Researcher: The target is a bacterial DUF302 domain-containing protein: MTIAKVEVARFSLTSSKPFDAVVATLRSAIGQPDMIEFFRATRATNNFRDLERVVQSGLGRTGLMLFAEFDLGDILRRETGSETPKIMRFVVGNPLIMKEMVKHVPDAGSYAPVTILIDERPDGVHLSYDQMESYLLPYASAEALAIARDLDAGVTTVMRECAGLKHSDDAARPQE

The starting antibody Fv, numbered sequentially along each chain, is: VH: QITLKESGPTLVKPTQTLTLTCTFSGFSIAFLSISSSWIRQPPGKALEWLASISLIHRKHYNPSLKSRLTVTKDTSKNQVVLTMTNMDPVDTATYYCARFDNNAFDYWGQGTLVTVSS VL: DIQMTQSPSSLSTSVGDRVTITCRASQDISKYLAWYQQKPGKAPKLLIYDATKLQSGVASRFSGSGSGTDFTFTISSLQPEDVATYFCQQDYSYPWTFGQGTKLEIK

Predicted starting complex, target first:
Amino acid sequence: MTIAKVEVARFSLTSSKPFDAVVATLRSAIGQPDMIEFFRATRATNNFRDLERVVQSGLGRTGLMLFAEFDLGDILRRETGSETPKIMRFVVGNPLIMKEMVKHVPDAGSYAPVTILIDERPDGVHLSYDQMESYLLPYASAEALAIARDLDAGVTTVMRECAGLKHSDDAARPQE
Amino acid sequence: QITLKESGPTLVKPTQTLTLTCTFSGFSIAFLSISSSWIRQPPGKALEWLASISLIHRKHYNPSLKSRLTVTKDTSKNQVVLTMTNMDPVDTATYYCARFDNNAFDYWGQGTLVTVSS
Amino acid sequence: DIQMTQSPSSLSTSVGDRVTITCRASQDISKYLAWYQQKPGKAPKLLIYDATKLQSGVASRFSGSGSGTDFTFTISSLQPEDVATYFCQQDYSYPWTFGQGTKLEIK
């Protein structure tokens, strides 16, 4: 039996946009295939190229797809009769990226697909994501870490878009 | 509005190294679904795919040119760079960068003509 | 490498005519073929992907068919603005390859 502590880096944003607008932006950015039909289609393929294309067809413009979503606030609102809180957990990922981590670090399969949590608080709408790089750091696989950094960059870029924040690539533009 | 723009020298001498930069606007090259490619077209001839990059470590090169090509990306600048060594007059072509959206090249730069001569 | 062979190499026809261009792959590429339009001095423009699917914003007179090794591109009724060179391209396997092009002109 082994118990290990893992230090996790949480990426967090606060948005002044309404909760529903933040969620709508996320839904527009990611693929939302019917998961039953998606898994049936993947099982029907006979070679990797066809499997790759099926996965690609399920991805959104940002290279992520929705695996599951949970309205965590629903149970709380039903207990109190209140219209708050609004809390949604989105389970998102990309199987073509997951496979690249898992072939070097099988335990990455416990951390992917990833979570984007979006919740409404008095100071605004919060978005949070636990960085894959931090989960994989203890395994000392340079290959898995490089892929995890790419995944983290992709997920956090989507989160900035959802929050209405500028991309880091916009930092060079002059302020008018 | 999504745009791609190639930049770099338009005249190169034989044996020199060509470096071209593609700058992307209107979307982030950090998005995980997008690969960026370099494609060239000699005057009056067919398009030739040179290289693609999607993730930092996911690079593909045309095997006929692989020893001469390097593709890199810088997500902070939203740029992709192609380096091609040992240029020859037969390499004179219009060089395009293009975005591949998992189905096809849906956005192309305007292209830059690179002339290789003494 | 997968060779893509187009025919005809050039074509001259009248406004309103039906245009057919073919593309043959040297091996089975399933449906992983795209068609592009290129006007002089301009970059290619995507028309058709996955052999048959019309790209968003592209006129419905353009269509594609085929799978495996034999593919067809059709303009149902030629318009003056369709004067261009047309290319097929496979993305089944690396290296990705293009057809040599079909130059389309109006009489």

All structures and outcomes here are computed predictions, untested by experiment.

The first trial changes heavy-chain Asn103 to Val, in CDR-H3. What happens?

Modeller: Predicted binding is about the same. Asn103 only grazes target Arg53, while valine rests against it, to no clear benefit. The starting design remains the reference, the best so far, on which each trial is built and judged.

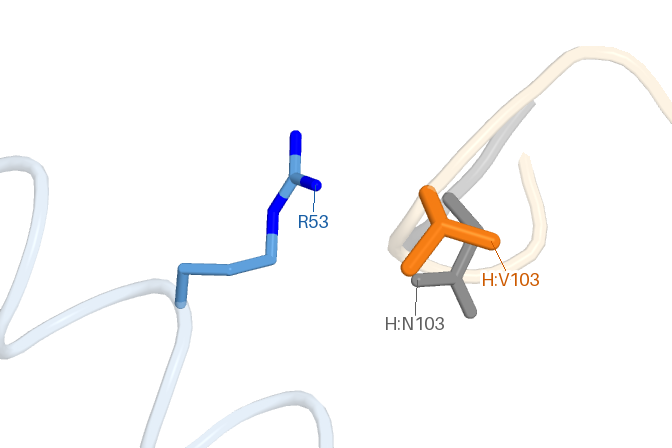
Heavy-chain Asn103 to Val beside target Arg53, with the old side chain gray, the new one orange and the target blue. Here and below, any dashes link polar atoms that lie close in one sampled model; the description keeps to bonds found in a majority of the models.

Researcher: And next door, heavy-chain Asn102 to Lys?

Modeller: The model sees little change in binding. Both residues contact target Gln56 and hydrogen-bond to target Arg53 through their backbone. Lysine adds a hydrogen bond to the backbone of target Leu59, and heavy-chain Ala30 meets target Ala153, yet the reference stays.

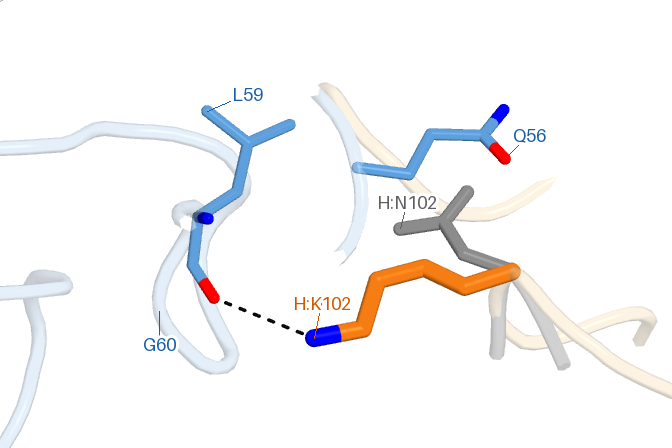
Heavy-chain Asn102 to Lys, with target Gln56, Leu59 and Gly60.

Researcher: What about heavy-chain Asn102 to Gln?

Modeller: That variant is predicted to bind worse. Glutamine carries the same amide one carbon farther out, but the model finds no reliable pose, so the fate of the contacts with target Arg53 and Gln56 is unknown.

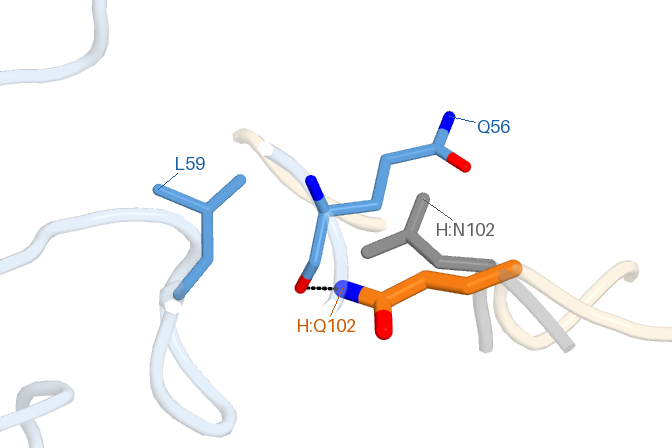
Heavy-chain Asn102 to Gln, with target Gln56 and Leu59.

Researcher: In CDR-L1, what does light-chain Tyr32 to Asp do?

Modeller: It is predicted to diminish binding. Tyrosine lies against target Arg49 and Arg53 and hydrogen-bonds to target Asp50. The variant cannot be placed with confidence, but a negative charge seems a poor substitute for that ring, even near arginines.

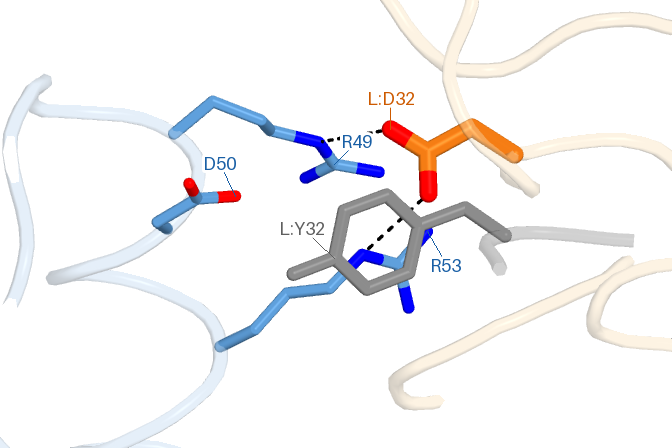
Light-chain Tyr32 to Asp, with target Arg49, Asp50 and Arg53.

Researcher: And a hydrophobic residue there, light-chain Tyr32 to Leu?

Modeller: It is less likely to bind, by the model, and again the pose is uncertain. Leucine lacks both the flat aromatic face that suits arginines and a hydrogen-bonding hydroxyl, so hydrophobicity alone appears insufficient.

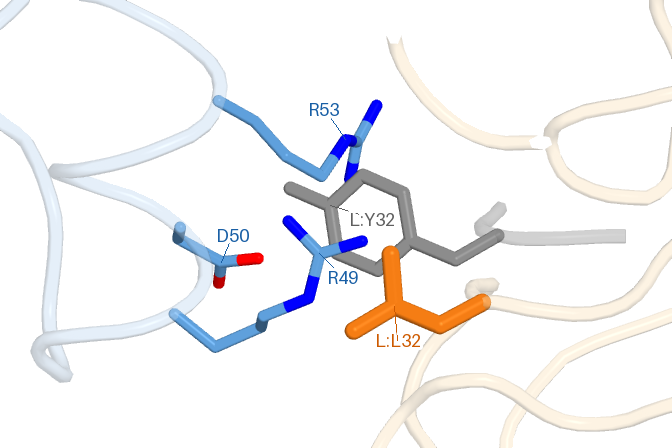
Light-chain Tyr32 to Leu, with target Arg49, Asp50 and Arg53.

Researcher: How does heavy-chain Leu55 to Ala fare, in CDR-H2?

Modeller: It is predicted to boost binding greatly, and becomes the reference. Leucine presses against target Asp150, which alanine hardly reaches. Heavy-chain His57 now hydrogen-bonds to that aspartate, while heavy-chain Ile56 gives up its backbone hydrogen bond to it and gains packing against target Ile97 and Ile147. Removing bulk probably lets the neighbouring residues settle more favorably.

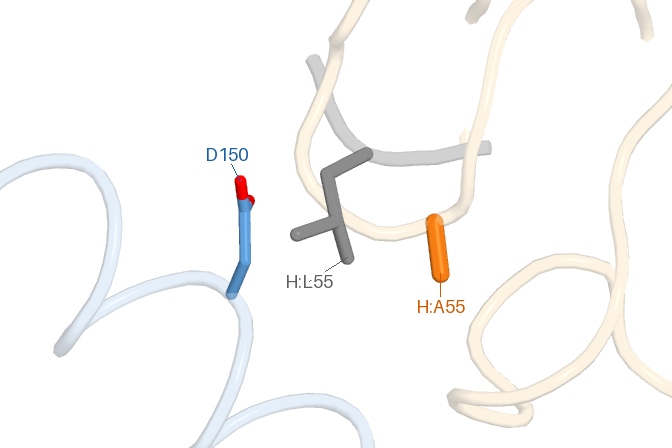
Heavy-chain Leu55 to Ala, with target Asp150.

Researcher: With Ala55 in place, what about heavy-chain Phe31 to Tyr, in CDR-H1?

Modeller: This variant is predicted to bind better and is the new reference. The ring still sits against target Thr62 and Thr157, and there is now a hydrogen bond to target Glu161. The likely advantage is a hydroxyl that reaches a carboxylate without sacrificing packing.

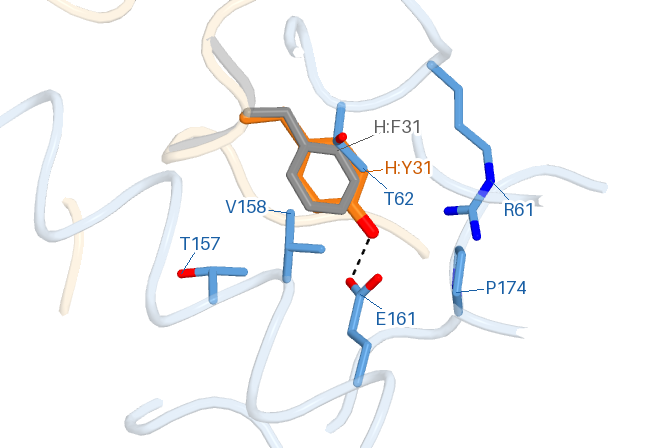
Heavy-chain Phe31 to Tyr, with target residues including Thr62, Thr157 and Glu161.

Researcher: What follows from light-chain Asp91 to Met, in CDR-L3?

Modeller: The mutation is predicted to destabilize the complex. The backbone hydrogen bond to target Arg49 survives, but neutral methionine loses the salt bridges with target Arg49 and Arg53. A new hydrogen bond from heavy-chain Asn103 to target Arg53 apparently cannot compensate.

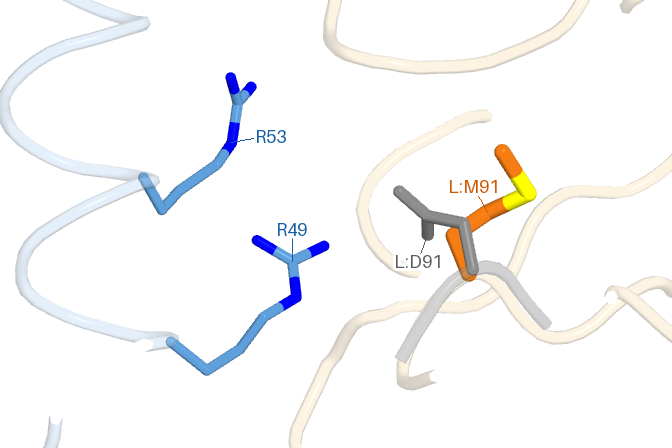
Light-chain Asp91 to Met, with target Arg49 and Arg53.

Researcher: And heavy-chain Tyr31 to Asp?

Modeller: Binding is predicted to be far worse. No dependable pose emerges, so the reason is an inference: aspartate removes the ring that covers target Thr62 and Thr157, and may be repelled by target Glu161.

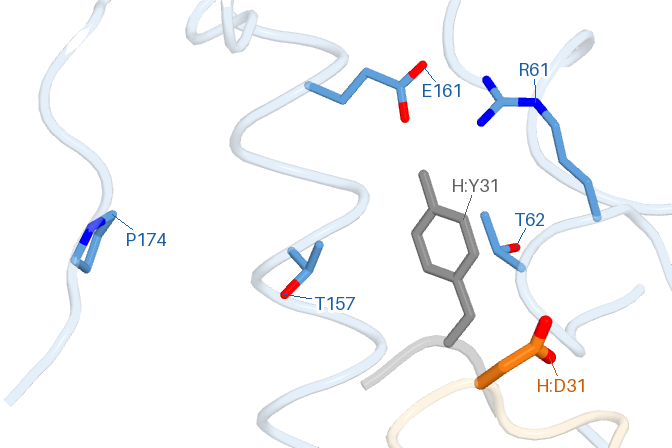
Heavy-chain Tyr31 to Asp, with target residues including Thr62, Thr157 and Glu161.

Researcher: What does heavy-chain Asn102 to Lys do now that this chain carries Ala55 and Tyr31?

Modeller: Here it is predicted to stabilize the complex, and it joins the reference. Lysine keeps asparagine's contact with target Gln56 and adds a hydrogen bond to the backbone of target Leu59, which suits its long reach. That bond also appears in the earlier, neutral trial, so its value seems to depend on the rest of the interface.

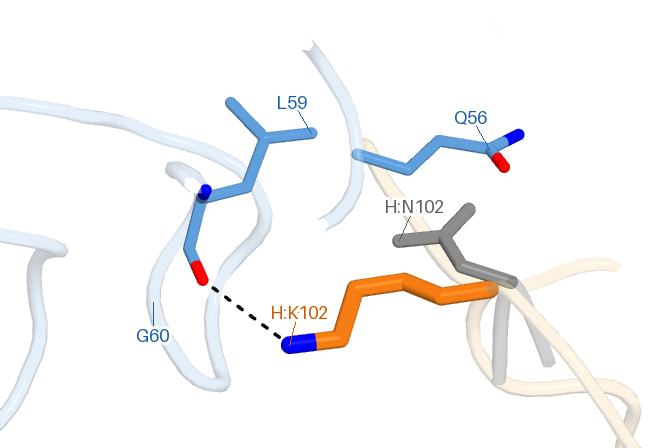
Heavy-chain Asn102 to Lys, with target Gln56, Leu59 and Gly60.

Researcher: How about light-chain Asp91 to Leu?

Modeller: It is predicted to diminish binding sharply. Like methionine, leucine keeps the backbone hydrogen bond to target Arg49 but forfeits the salt bridges with target Arg49 and Arg53. Among other shifts, heavy-chain Ile56 loses target Ile147. Both replacements suggest that the negative charge matters.

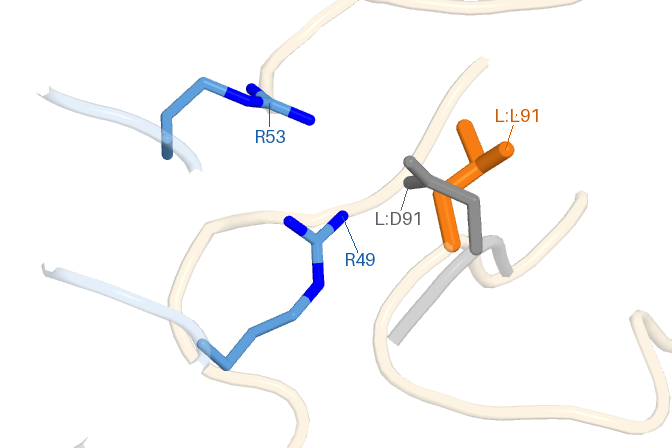
Light-chain Asp91 to Leu, with target Arg49 and Arg53.

Researcher: In CDR-L2, what happens with light-chain Asp50 to Gln?

Modeller: By the model, the antibody is much less likely to bind. The aspartate forms a salt bridge with target Arg53, whereas glutamine merely brushes it. Polarity without charge does not seem enough for this arginine.

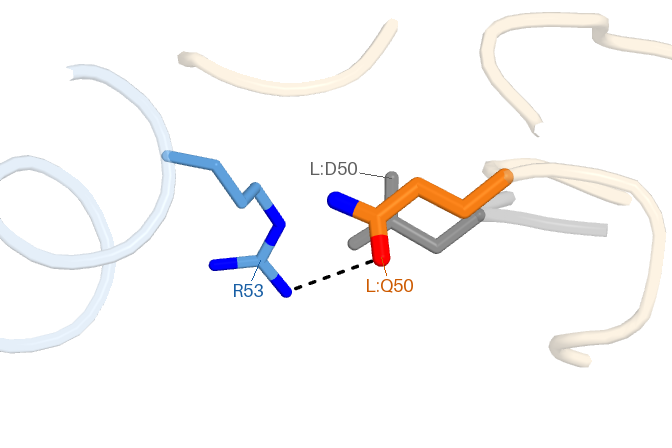
Light-chain Asp50 to Gln, with target Arg53.

Researcher: And heavy-chain His57 to Arg, in CDR-H2?

Modeller: Predicted binding is essentially unchanged, so the reference keeps histidine. Its hydrogen bond to target Asp150 gives way to a salt bridge and packing with the same residue. Either partner appears to satisfy that carboxylate.

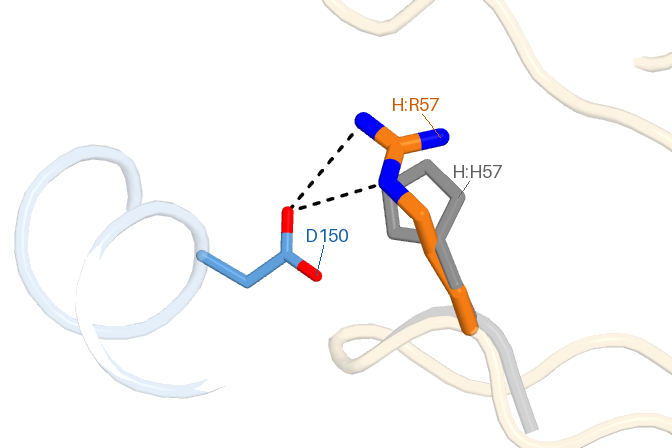
Heavy-chain His57 to Arg, with target Asp150.

Researcher: What is the effect of heavy-chain Leu32 to Asn, in CDR-H1?

Modeller: It is predicted to destabilize the complex severely. Leucine nestles between target loop residues Gly63 and Leu64 and target helix residues Leu151 and Gly154, its backbone hydrogen-bonded to that of target Thr62. Asparagine only skims the loop, and the pose shifts. Heavy-chain Tyr31 loses hydrogen bonds to target Arg61 and Glu161, although CDR-H3 gains bonds to target Arg49 and Arg53. Leucine probably acts as a hydrophobic anchor that a polar amide cannot replace.

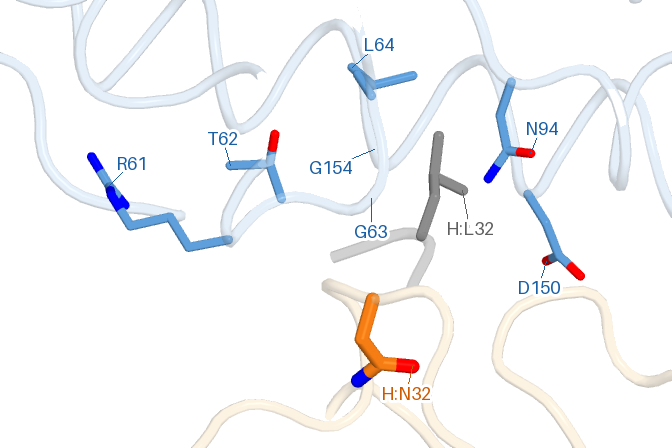
Heavy-chain Leu32 to Asn, with target residues including Thr62, Gly63, Leu64 and Gly154.

Researcher: What about heavy-chain Lys102 to His?

Modeller: The variant is predicted to bind worse. Histidine touches target Gln56 and Leu59, and its backbone hydrogen-bonds to target Arg53, but lysine's bond to the target Leu59 backbone disappears. Heavy-chain Ile56 also loses contact with target Glu100. These losses may outweigh the gains.

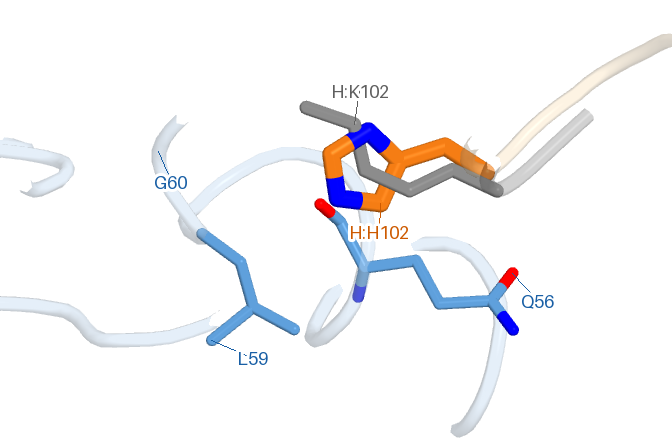
Heavy-chain Lys102 to His, with target Gln56, Leu59 and Gly60.

Researcher: And light-chain Tyr32 to Arg?

Modeller: The model makes binding far less likely. Arginine forms a salt bridge with target Glu52 and still contacts target Arg53, but loses tyrosine's hydrogen bond to target Asp50 and brings positive charge close to target Arg49 and Arg53. Light-chain Asp91 loses its bonds to target Arg49, and heavy-chain Lys102 leaves target Gln56. Repulsion plausibly disrupts this network.

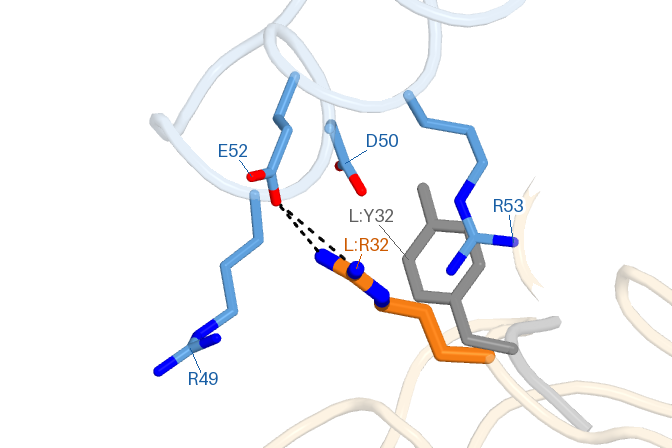
Light-chain Tyr32 to Arg, with target Arg49, Asp50, Glu52 and Arg53.

Researcher: Which design is best overall?

Modeller: The one combining heavy-chain Leu55 to Ala, Phe31 to Tyr and Asn102 to Lys, with the light chain unchanged. It is predicted to bind far better than the start, with a confidently modelled interface.

Its sequence is: VH: QITLKESGPTLVKPTQTLTLTCTFSGFSIAYLSISSSWIRQPPGKALEWLASISAIHRKHYNPSLKSRLTVTKDTSKNQVVLTMTNMDPVDTATYYCARFDKNAFDYWGQGTLVTVSS VL: DIQMTQSPSSLSTSVGDRVTITCRASQDISKYLAWYQQKPGKAPKLLIYDATKLQSGVASRFSGSGSGTDFTFTISSLQPEDVATYFCQQDYSYPWTFGQGTKLEIK

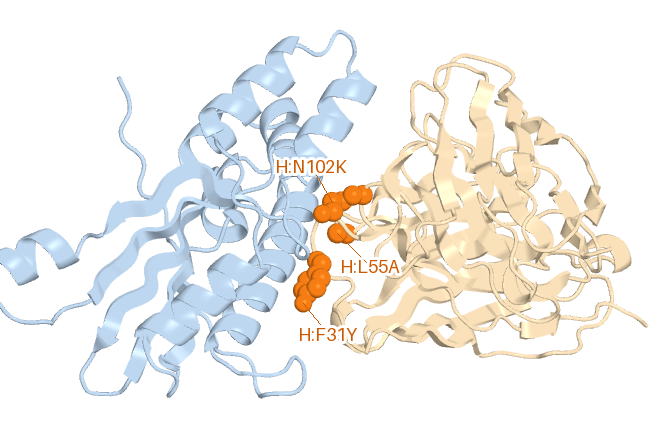
The whole final complex, with the target pale blue, the binder pale orange and side chains that differ from the start as orange spheres.

Researcher: What does this target want from a binder?

Modeller: On the light chain, the predictions favor acidic and aromatic side chains around target Arg49 and Arg53: light-chain Asp50 and Asp91 for salt bridges, and light-chain Tyr32 for packing and hydrogen bonding.

On the heavy chain, they favor hydrophobic Leu32 between the target's loop and helix, Tyr31 reaching target Glu161, and a small residue at position 55, which seems to help neighbouring Ile56 pack. Histidine or arginine at heavy-chain position 57 can pair with target Asp150. Heavy-chain Lys102 reaches the backbone of target Leu59, but shows a benefit only in the design carrying the other retained mutations.

The predictions argue against neutralizing those light-chain aspartates, removing the rings of heavy-chain Tyr31 or light-chain Tyr32, making the leucine anchor polar, or placing positive charge beside target Arg49 and Arg53.